The target is a DUF4174 domain-containing protein from Gammaproteobacteria.

Target sequence: MRKFLLASLFSTLIGAGSAGAATLDDLQWDYRVIAVFTPTDTAGEQAAGELSNTVGIAGRDIAWFVASPDAMHSNLSQPIERSSITALHDTGGFQAVLVGKDGGVKARQSESLDIKAFFDEIDSMPMRQQEMQQQ

Starting nanobody, numbered sequentially along the chain: EVQLVESGGGLVQAGGSLRLSCAASGFTVSKYSTYWYRQAPGKEREWVAAINEKGSTKYADSVKGRFTISRDNSKNTVYLQMNSLKPEDTAVYYCNVDITADPTRAQHYWGQGTQVTVSS

Folding the sequences together gives this model.
């Protein structure tokens, strides 16, 4: 299993959308995804800071993305097409979305980002429980 | 109500084949991912294979090339074709599906299991 460990580094694509690169489908079976949609760039910077400072992201194979009006932040160095990420957003305001390795949405948060709750959801999954036994 | 019922297990000689079925009711199986797990006596449950809503599949290394997961949407059923069976494949086999009944939470459902016994 190939993993990217980027806990202390994130990329910002300020003022530009990703074009023609990989999509979330290319992450399937290798990564879980946390996608956060914020109504302002300042809230996006705060959410990206929280994610980048959280221990346990890499150990759960999480690729995270924070989409704000003018920017995208991620722990992956490889660009991912913005439209594949924003397709997860089903409201007009803040939302955080957890996607499993199978590509299915597992949880949504509508008020604020709660990384601990997403970790609890991941850790309850049978596939994750097996991973923890092999680590 | 969501139900998963496994069938097709049995006793088979090493090198033989079996096909397991996971019949789903109460939901449309093609909308979600279905997983096969197995558990041998005294051991932890082990993931075996998965198929997602798009038909993409993934296998544990121990079964890759020998087992094939597939889905028949008209029968609302997922299959595990197991070829070249080995004694270490002996286990109770379970299907599992991750269905969201509340859009803020995933829900995991399990079948009752079907026994596979591979004799040398």
């Amino acid at each position: 299993m190939r993993k990217f460990l980027l806990a202390s580094l994130f990329s910002t694509l300020i003022g530009a959308g990703s074009a023609g690169a990989a999509t979330l489908d290319d992450l399937q079976w290798d990564y879980r995804v946390i996608a956060v949609f914020t109504p302002t760039d300042t809230a996006g910077e705060q959410a990206a800071g929280e994610l980048s400072n959280t221990v346990g992201i890499a150990g759960r194979d999480i690729a995270w993305f924070v989409a704000s009006p003018d920017a995208m932040h991620s722990n992956l160095s490889q660009p991912i097409e913005r439209s594949s990420i924003t397709a997860l957003h089903d409201t007009g305001g803040f939302q955080a979305v957890l996607v499993g390795k199978d590509g299915g949405v597992k949880a949504r948060q509508s008020e604020s980002l709660d990384i601990k709750a997403f970790f609890d959801e991941i850790d309850s999954m049978p596939m994750r429980q097996q991973e923890m036994q092999q680590q | 109500e969501v139900q998963l019922v496994e069938s097709g297990g049995g006793l088979v000689q090493a090198g033989g084949s079996l096909r397991l079925s996971c019949a789903a009711s109460g939901f449309t199986v093609s909308k979600y991912s279905t997983y096969w797990y197995r558990q041998a006596p005294g051991k932890e449950r082990e993931w075996v294979a998965a198929i997602n809503e798009k038909g993409s599949t993934k296998y544990a290394d121990s079964v890759k090339g020998r087992f094939t997961i597939s889905r028949d949407n008209s029968k609302n059923t997922v299959y595990l074709q197991m070829n070249s069976l080995k004694p270490e494949d002996t286990a109770v086999y379970y299907c599992n599906v991750d269905i969201t009944a509340d859009p803020t939470r995933a829900q995991h459902y399990w079948g009752q299991g079907t026994q596979v016994t591979v004799s040398s």

All structures and binding effects here are computed predictions, and none has been measured.

The first candidate changes the binder's tyrosine 35 to lysine and glutamate 53 to tyrosine. Tyr35, in CDR1, hydrogen-bonds to target Asp102 and rests against it and Met127, while Glu53, in CDR2, grazes target Asp102 and Gly103. The model reports greatly impaired binding. No reliable binding arrangement emerges, so neither replacement can be singled out, and the starting design remains the current lead.

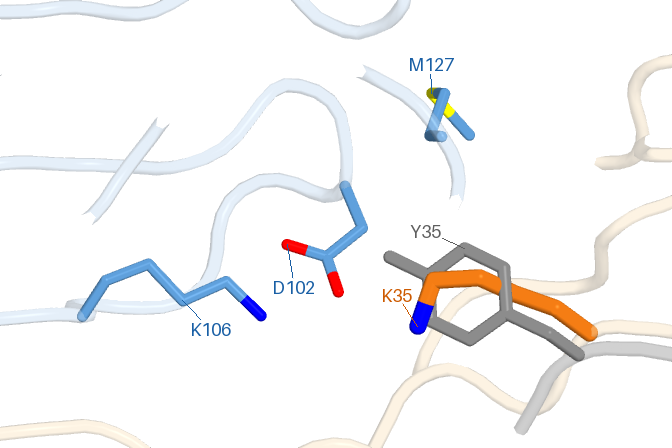
Tyrosine 35 to lysine near target Asp102, Lys106 and Met127, with the old side chain gray, the new one orange and target residues blue. Each close-up shows one of several predicted models, with close polar atoms joined by dashes; the text counts only contacts that most of the models share.

The next candidate takes lysine 54 to arginine and histidine 108 to phenylalanine. Lys54, in CDR2, forms a salt bridge with target Asp25, and His108, in CDR3, lies against target Met125 and Pro126. In this variant, predicted recognition of the target is about equal to the current lead's. Arginine keeps the charge pair and phenylalanine keeps the ring contacts, which probably explains the tie, although binder Ala106 loses its hold on target Lys106. Neither replacement is kept.

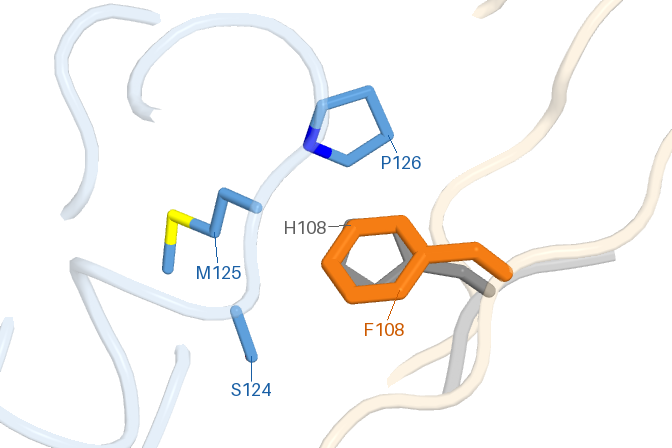
Histidine 108 to phenylalanine beside target Ser124, Met125 and Pro126.

Now tyrosine 35 goes to phenylalanine and alanine 50 to valine. Tyr35 offers its hydroxyl to target Asp102, and Ala50, in CDR2, touches target Trp29. It would seem that the pair leaves predicted affinity far lower. Phe35 still meets Asp102 and Met127 but cannot form the hydrogen bond; Val50 still meets Trp29, while binder Asn52 no longer nestles against Asp102. The missing hydroxyl is a plausible cause, though the bulkier valine may contribute.

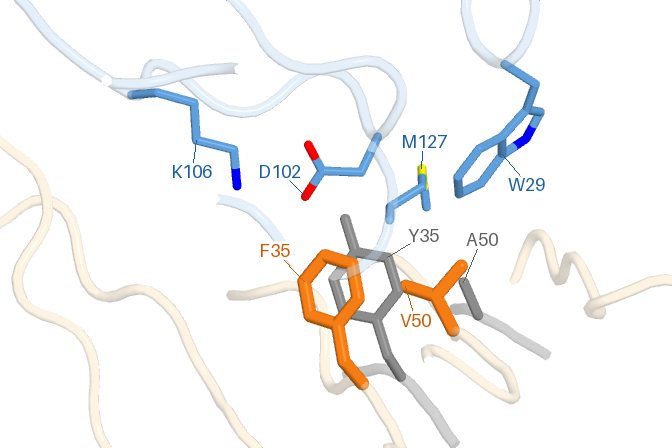
Tyrosine 35 to phenylalanine and alanine 50 to valine, with target Trp29, Asp102, Lys106 and Met127.

Another candidate changes lysine 58 to phenylalanine and proline 103 to glutamate. Lys58, in CDR2, lies along target Trp29, and Pro103, in CDR3, brushes target Ala107 and Arg108. Modelled binding is severely impaired. Phe58 stays on Trp29 and Glu103 reaches Arg108, while binder Trp47 and Thr100 gain contacts. However, binder Asn52 leaves Trp29, and binder Ser56 loses its hydrogen bonds to target Gln28 and Trp29. Disturbing this CDR2 network probably outweighs the gains.

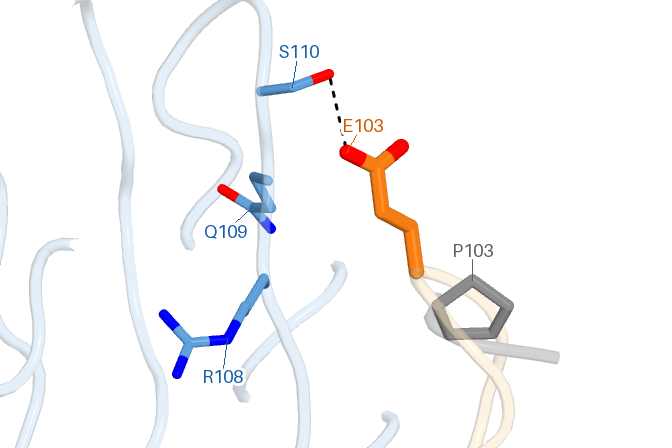
Proline 103 to glutamate near target Arg108, Gln109 and Ser110, with the old binder laid onto the new pose.

Within CDR3, alanine 101 goes to glutamate and alanine 106 to leucine. Ala101 has no lasting target contact, whereas Ala106 touches target Lys106 and shares a backbone hydrogen bond with it. In this variant, predicted recognition improves over the current lead. Glu101 remains uninvolved, but Leu106 spans target Lys106 and Met125. Binder Thr100 now hydrogen-bonds to the backbone of target Lys106, and binder His108 to that of target Ser124, although binder Asp98 gives up a salt bridge with target Lys106. Leucine plausibly fills nonpolar space that alanine cannot reach, but its effect is not isolated. Both replacements enter the current lead.

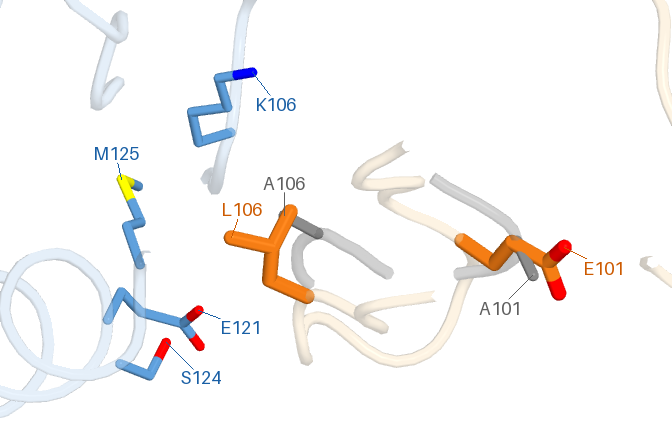
Alanine 106 to leucine and alanine 101 to glutamate, with target Lys106, Glu121, Ser124 and Met125.

The following candidate takes threonine 100 to serine and histidine 108 to valine. Thr100 holds the backbone of target Lys106, while His108 hydrogen-bonds to target Ser124 and covers Ser124 through Pro126. The pair appears to leave computed affinity lower. Ser100 touches Lys106 without the hydrogen bond, and Val108 reaches only Pro126. Valine probably covers too little of the surface that the ring occupies.

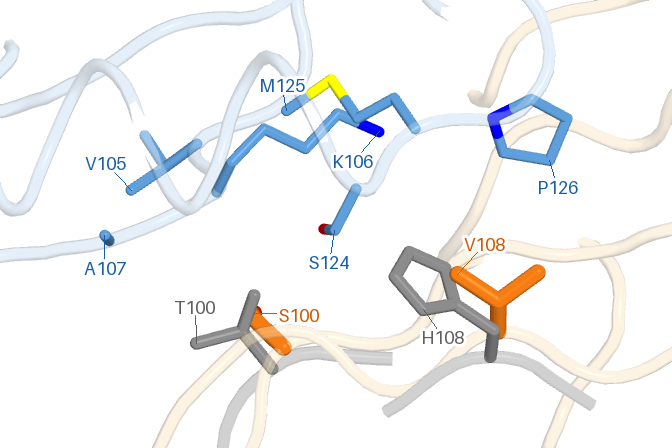
Histidine 108 to valine and threonine 100 to serine, with target Val105 to Ala107 and Ser124 to Pro126.

Next come tyrosine 35 to asparagine and lysine 58 to leucine. The tyrosine links target Asp102 and Met127, and the lysine flanks target Trp29. Model output shows greatly impaired binding, with no dependable placement of the nanobody. Asparagine can donate a hydrogen bond, but may be too short to stand in for tyrosine; the loss of Lys58 could matter as well.

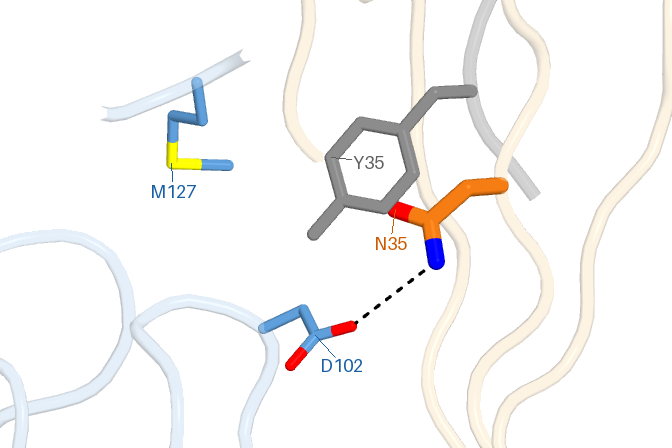
Tyrosine 35 to asparagine beside target Asp102 and Met127.

A further candidate changes serine 33 to threonine and aspartate 98 to glutamine. Ser33, in CDR1, hydrogen-bonds to target Asp102, and Asp98, in CDR3, now only skims target Pro126. Predicted recognition roughly matches that of the current lead. Thr33 preserves the hydrogen bond and Gln98 adds one to target Lys106, while binder Asn52 and His108 lose some packing. Gains and losses may cancel, and the lead is unchanged.

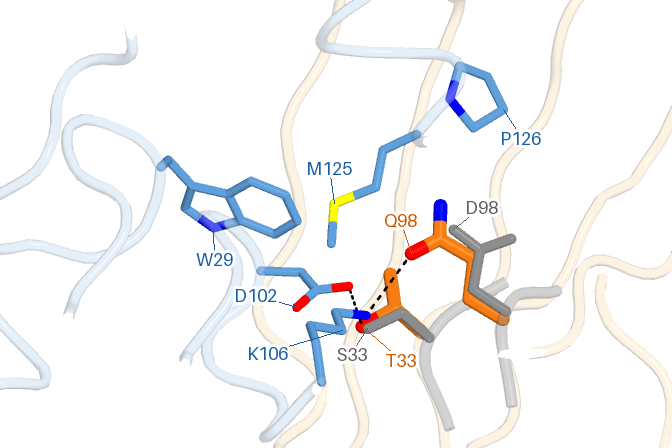
Serine 33 to threonine and aspartate 98 to glutamine, with target Trp29, Asp102, Lys106, Met125 and Pro126.

Threonine 57 now goes to asparagine, and leucine 106 to phenylalanine. Thr57, in CDR2, is at the fringe of target Trp29, while Leu106 sits against target Lys106 and Met125. It would seem that predicted affinity ends up lower. Asn57 stays peripheral and Phe106 extends to target Glu121, but binder Ser56 and Thr100 lose their hydrogen bonds to target Gln28 and Lys106, respectively. The larger ring may nudge neighboring residues out of position.

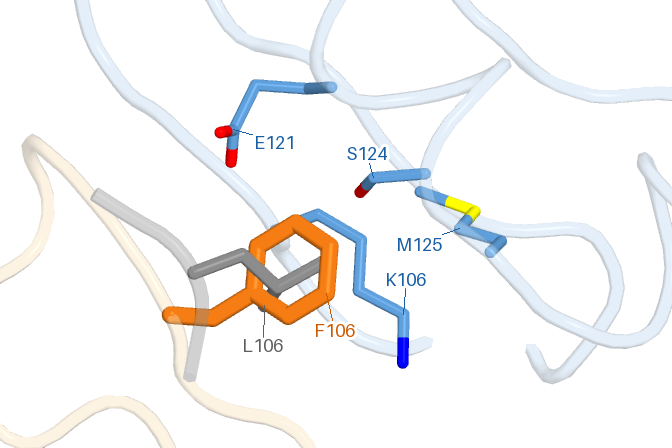
Leucine 106 to phenylalanine among target Lys106, Glu121, Ser124 and Met125.

Another CDR3 pair is threonine 100 to leucine and leucine 106 to lysine. Both original residues contact target Lys106, the threonine through a hydrogen bond, and the leucine also covers target Met125. The model predicts impaired binding. Leu100 touches target Lys106 without bonding to its backbone, and the binder's new lysine trades leucine's packing for a salt bridge with target Glu121. A surface charge pair competes with water, so it may not repay those losses.

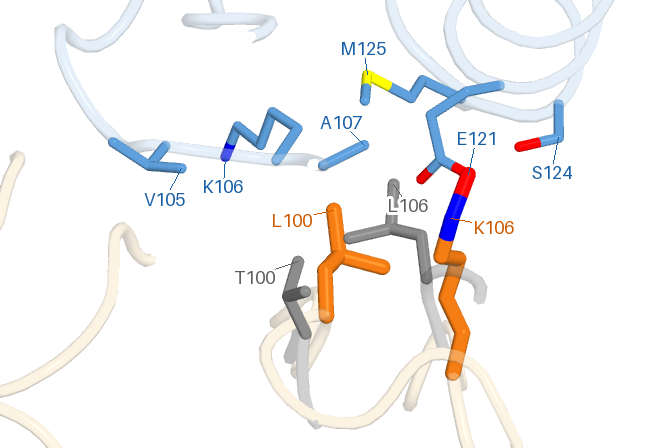
Leucine 106 to lysine and threonine 100 to leucine, with target Val105 to Ala107, Glu121, Ser124 and Met125.

The next replacements are threonine 57 to leucine and histidine 108 to glutamine. Thr57 hardly reaches target Trp29, whereas His108 engages target Ser124, Met125 and Pro126. In this variant, computed recognition is poorer than in the current lead. Leu57 remains marginal, Gln108 retains only Pro126, and binder Thr100 loses its hydrogen bond to the target backbone. Polarity alone apparently cannot substitute for histidine's flat ring.

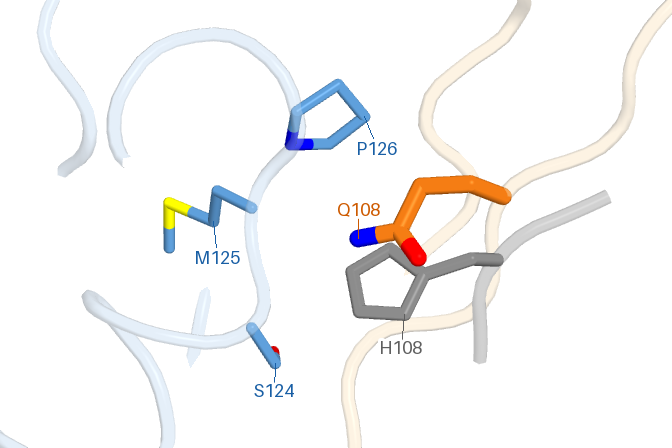
Histidine 108 to glutamine beside target Ser124, Met125 and Pro126.

One candidate combines lysine 58 to isoleucine with histidine 108 to threonine. These positions face separate patches, target Trp29 and the stretch from Ser124 to Pro126. Together they appear to leave modelled affinity far lower. The complex is too uncertain for its contacts to be read, though shorter, branched side chains may fit both patches poorly.

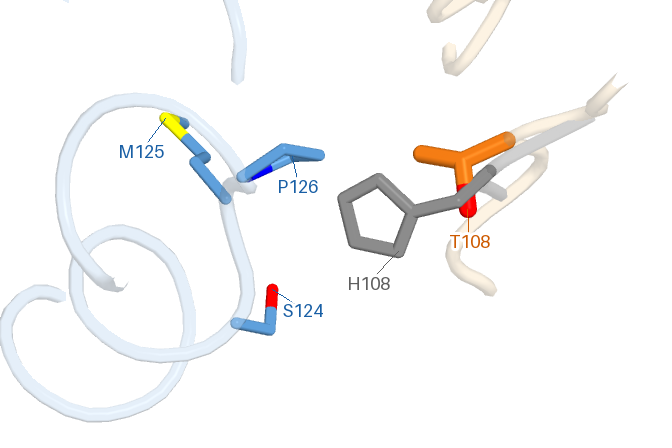
Histidine 108 to threonine near target Ser124, Met125 and Pro126.

Then tyrosine 35 goes to glutamate and leucine 106 to phenylalanine. Tyr35 contacts target Asp102 and Met127, and Leu106 contacts target Lys106 and Met125. Model output indicates severely impaired binding, without a trustworthy bound structure. Phe106 is compatible with a defined complex in its earlier pairing, so suspicion falls mainly on Glu35, which would bring a negative charge toward Asp102.

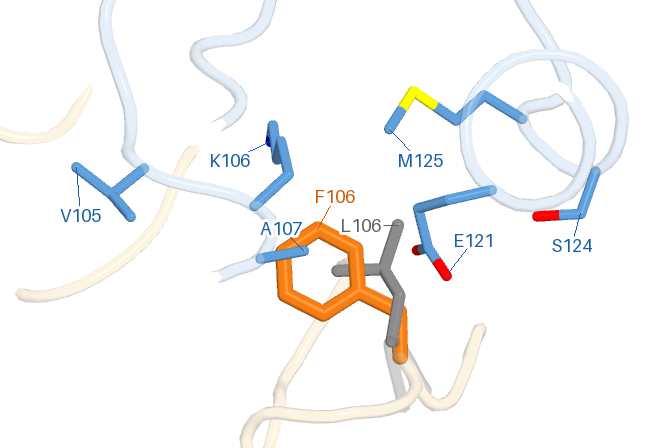
Leucine 106 to phenylalanine, with target Val105 to Ala107, Glu121, Ser124 and Met125.

The following candidate changes serine 33 to asparagine and glutamate 53 to leucine. Ser33 hydrogen-bonds to target Asp102, while Glu53 has no persistent partner. Predicted recognition is much poorer than in the current lead. The model settles on no clear arrangement, so contacts offer no explanation, although asparagine might crowd the space beside Asp102.

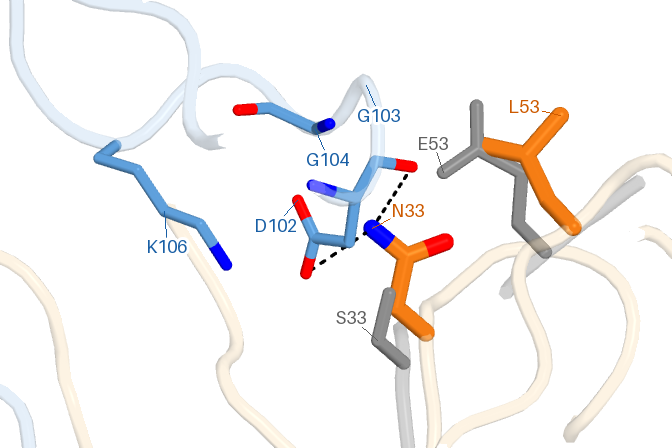
Serine 33 to asparagine and glutamate 53 to leucine, with target Asp102, Gly103, Gly104 and Lys106.

Back in CDR3, aspartate 98 goes to leucine and threonine 100 to serine. Asp98 makes glancing contact with target Pro126, and Thr100 hydrogen-bonds to the backbone of target Lys106. It would seem that the pair leaves predicted affinity higher. Leu98 settles against target Met125 and Pro126, and Ser100 keeps the backbone bond this time. Framework Glu44 gains a hydrogen bond to target Gln133, while binder His108 gives up Met125 and the Ser124 backbone. Leucine probably suits this nonpolar patch better than a carboxylate does. Both replacements join the current lead.

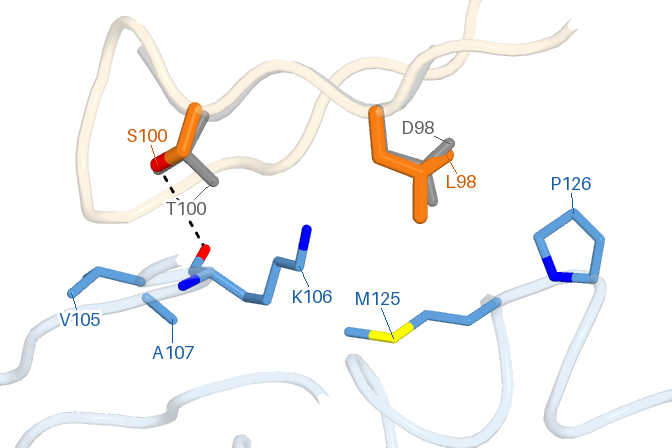
Threonine 100 to serine and aspartate 98 to leucine, with target Val105 to Ala107, Met125 and Pro126.

Next, serine 56 goes to isoleucine and leucine 106 to tryptophan. Ser56 hydrogen-bonds to target Gln28 and Trp29, and Leu106 rests on target Lys106 and Met125. The model reports greatly impaired binding and cannot place the binder with confidence. Isoleucine lacks serine's hydroxyl and tryptophan may be too bulky, so either could be responsible.

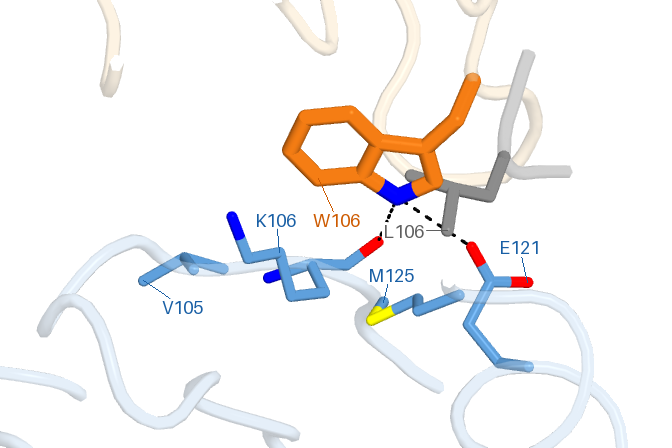
Leucine 106 to tryptophan near target Val105, Lys106, Glu121 and Met125.

Another candidate takes serine 33 to alanine and glutamate 53 to phenylalanine. Ser33 bonds to target Asp102, and Glu53 lightly brushes Asp102 and Gly103. In this variant, predicted recognition is improved over the current lead. Ala33 still touches Asp102 without the hydrogen bond, and Phe53 lies across target Gly103 and Gly104; the bond from binder Glu44 to target Gln133 disappears. Glycines leave backbone exposed for a flat ring to cover, which may explain the gain. Tyrosine and leucine at position 53 fare badly with other partners, however, so the credit belongs to the pair. Both replacements are carried forward.

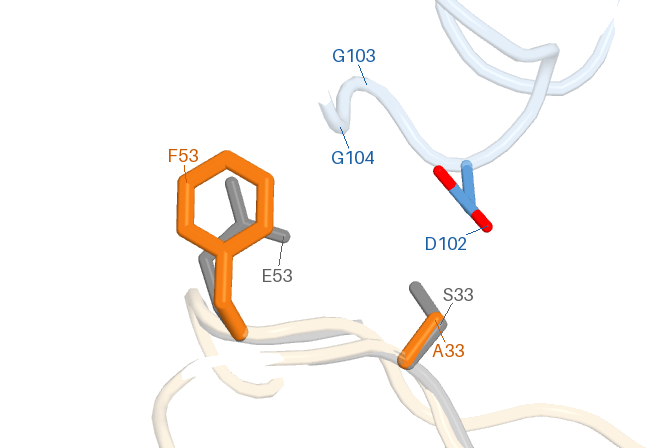
Glutamate 53 to phenylalanine and serine 33 to alanine, with target Asp102, Gly103 and Gly104.

Asparagine 52 then goes to lysine, and serine 100 to leucine. Asn52, in CDR2, hydrogen-bonds to target Gln28 and the Asp102 backbone while touching Trp29, and Ser100 holds the backbone of target Lys106. The pair appears to leave computed affinity far lower, and no credible complex forms in the model. Leu100 permits a defined complex in its earlier pairing, which suggests that the long lysine disrupts asparagine's close-fitting network.

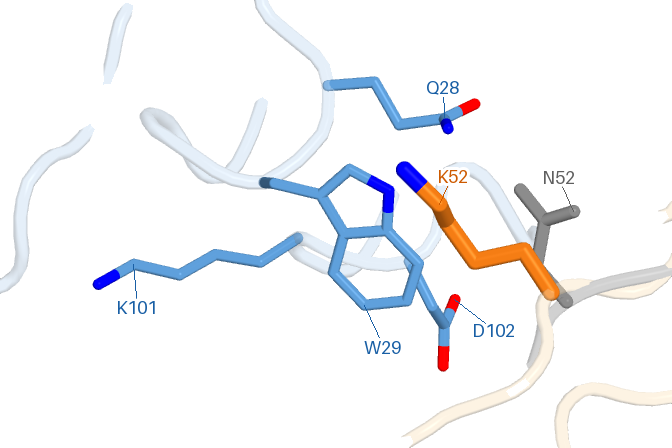
Asparagine 52 to lysine near target Gln28, Trp29, Lys101 and Asp102, with the variant laid onto the earlier design's pose.

The best design overall carries serine 33 to alanine, glutamate 53 to phenylalanine, aspartate 98 to leucine, threonine 100 to serine, alanine 101 to glutamate and alanine 106 to leucine. Its interface is confidently modelled, and its predicted binding is far better than the starting nanobody's.

Final sequence: EVQLVESGGGLVQAGGSLRLSCAASGFTVSKYATYWYRQAPGKEREWVAAINFKGSTKYADSVKGRFTISRDNSKNTVYLQMNSLKPEDTAVYYCNVLISEDPTRLQHYWGQGTQVTVSS

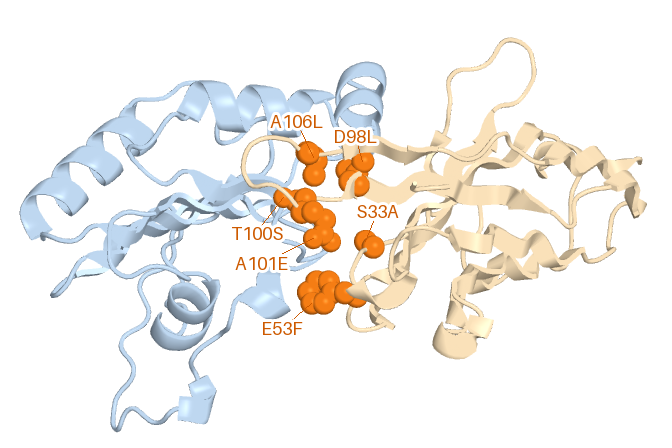
The whole final complex, with the target pale blue, the binder pale orange and side chains that differ from the start as orange spheres.

Around target Asp102 and Met127, the predictions favor binder Tyr35, with both its ring and its hydroxyl. Nearby they favor a small residue at binder position 33 together with phenylalanine at 53, over the target's glycines. At target Gln28 and Trp29, they favor keeping binder Asn52 and Ser56 for hydrogen bonds and Lys58 for packing, with a positive side chain at 54 facing target Asp25.

Along target Lys106 and Ser124 to Pro126, the predictions favor leucines at binder positions 98 and 106, a small hydroxyl-bearing residue at 100, and a ring such as histidine at 108. Framework Tyr37, Trp47 and Trp110, never varied here, complete the cover over target Pro126 and Met127.

The predictions argue against replacing binder Tyr35, Asn52, Ser56 or Lys58, placing an aromatic or lysine at 106, putting leucine at 100, or giving up the ring at 108. Because every replacement is made alongside another, these preferences are inferences, firmest where several candidates agree.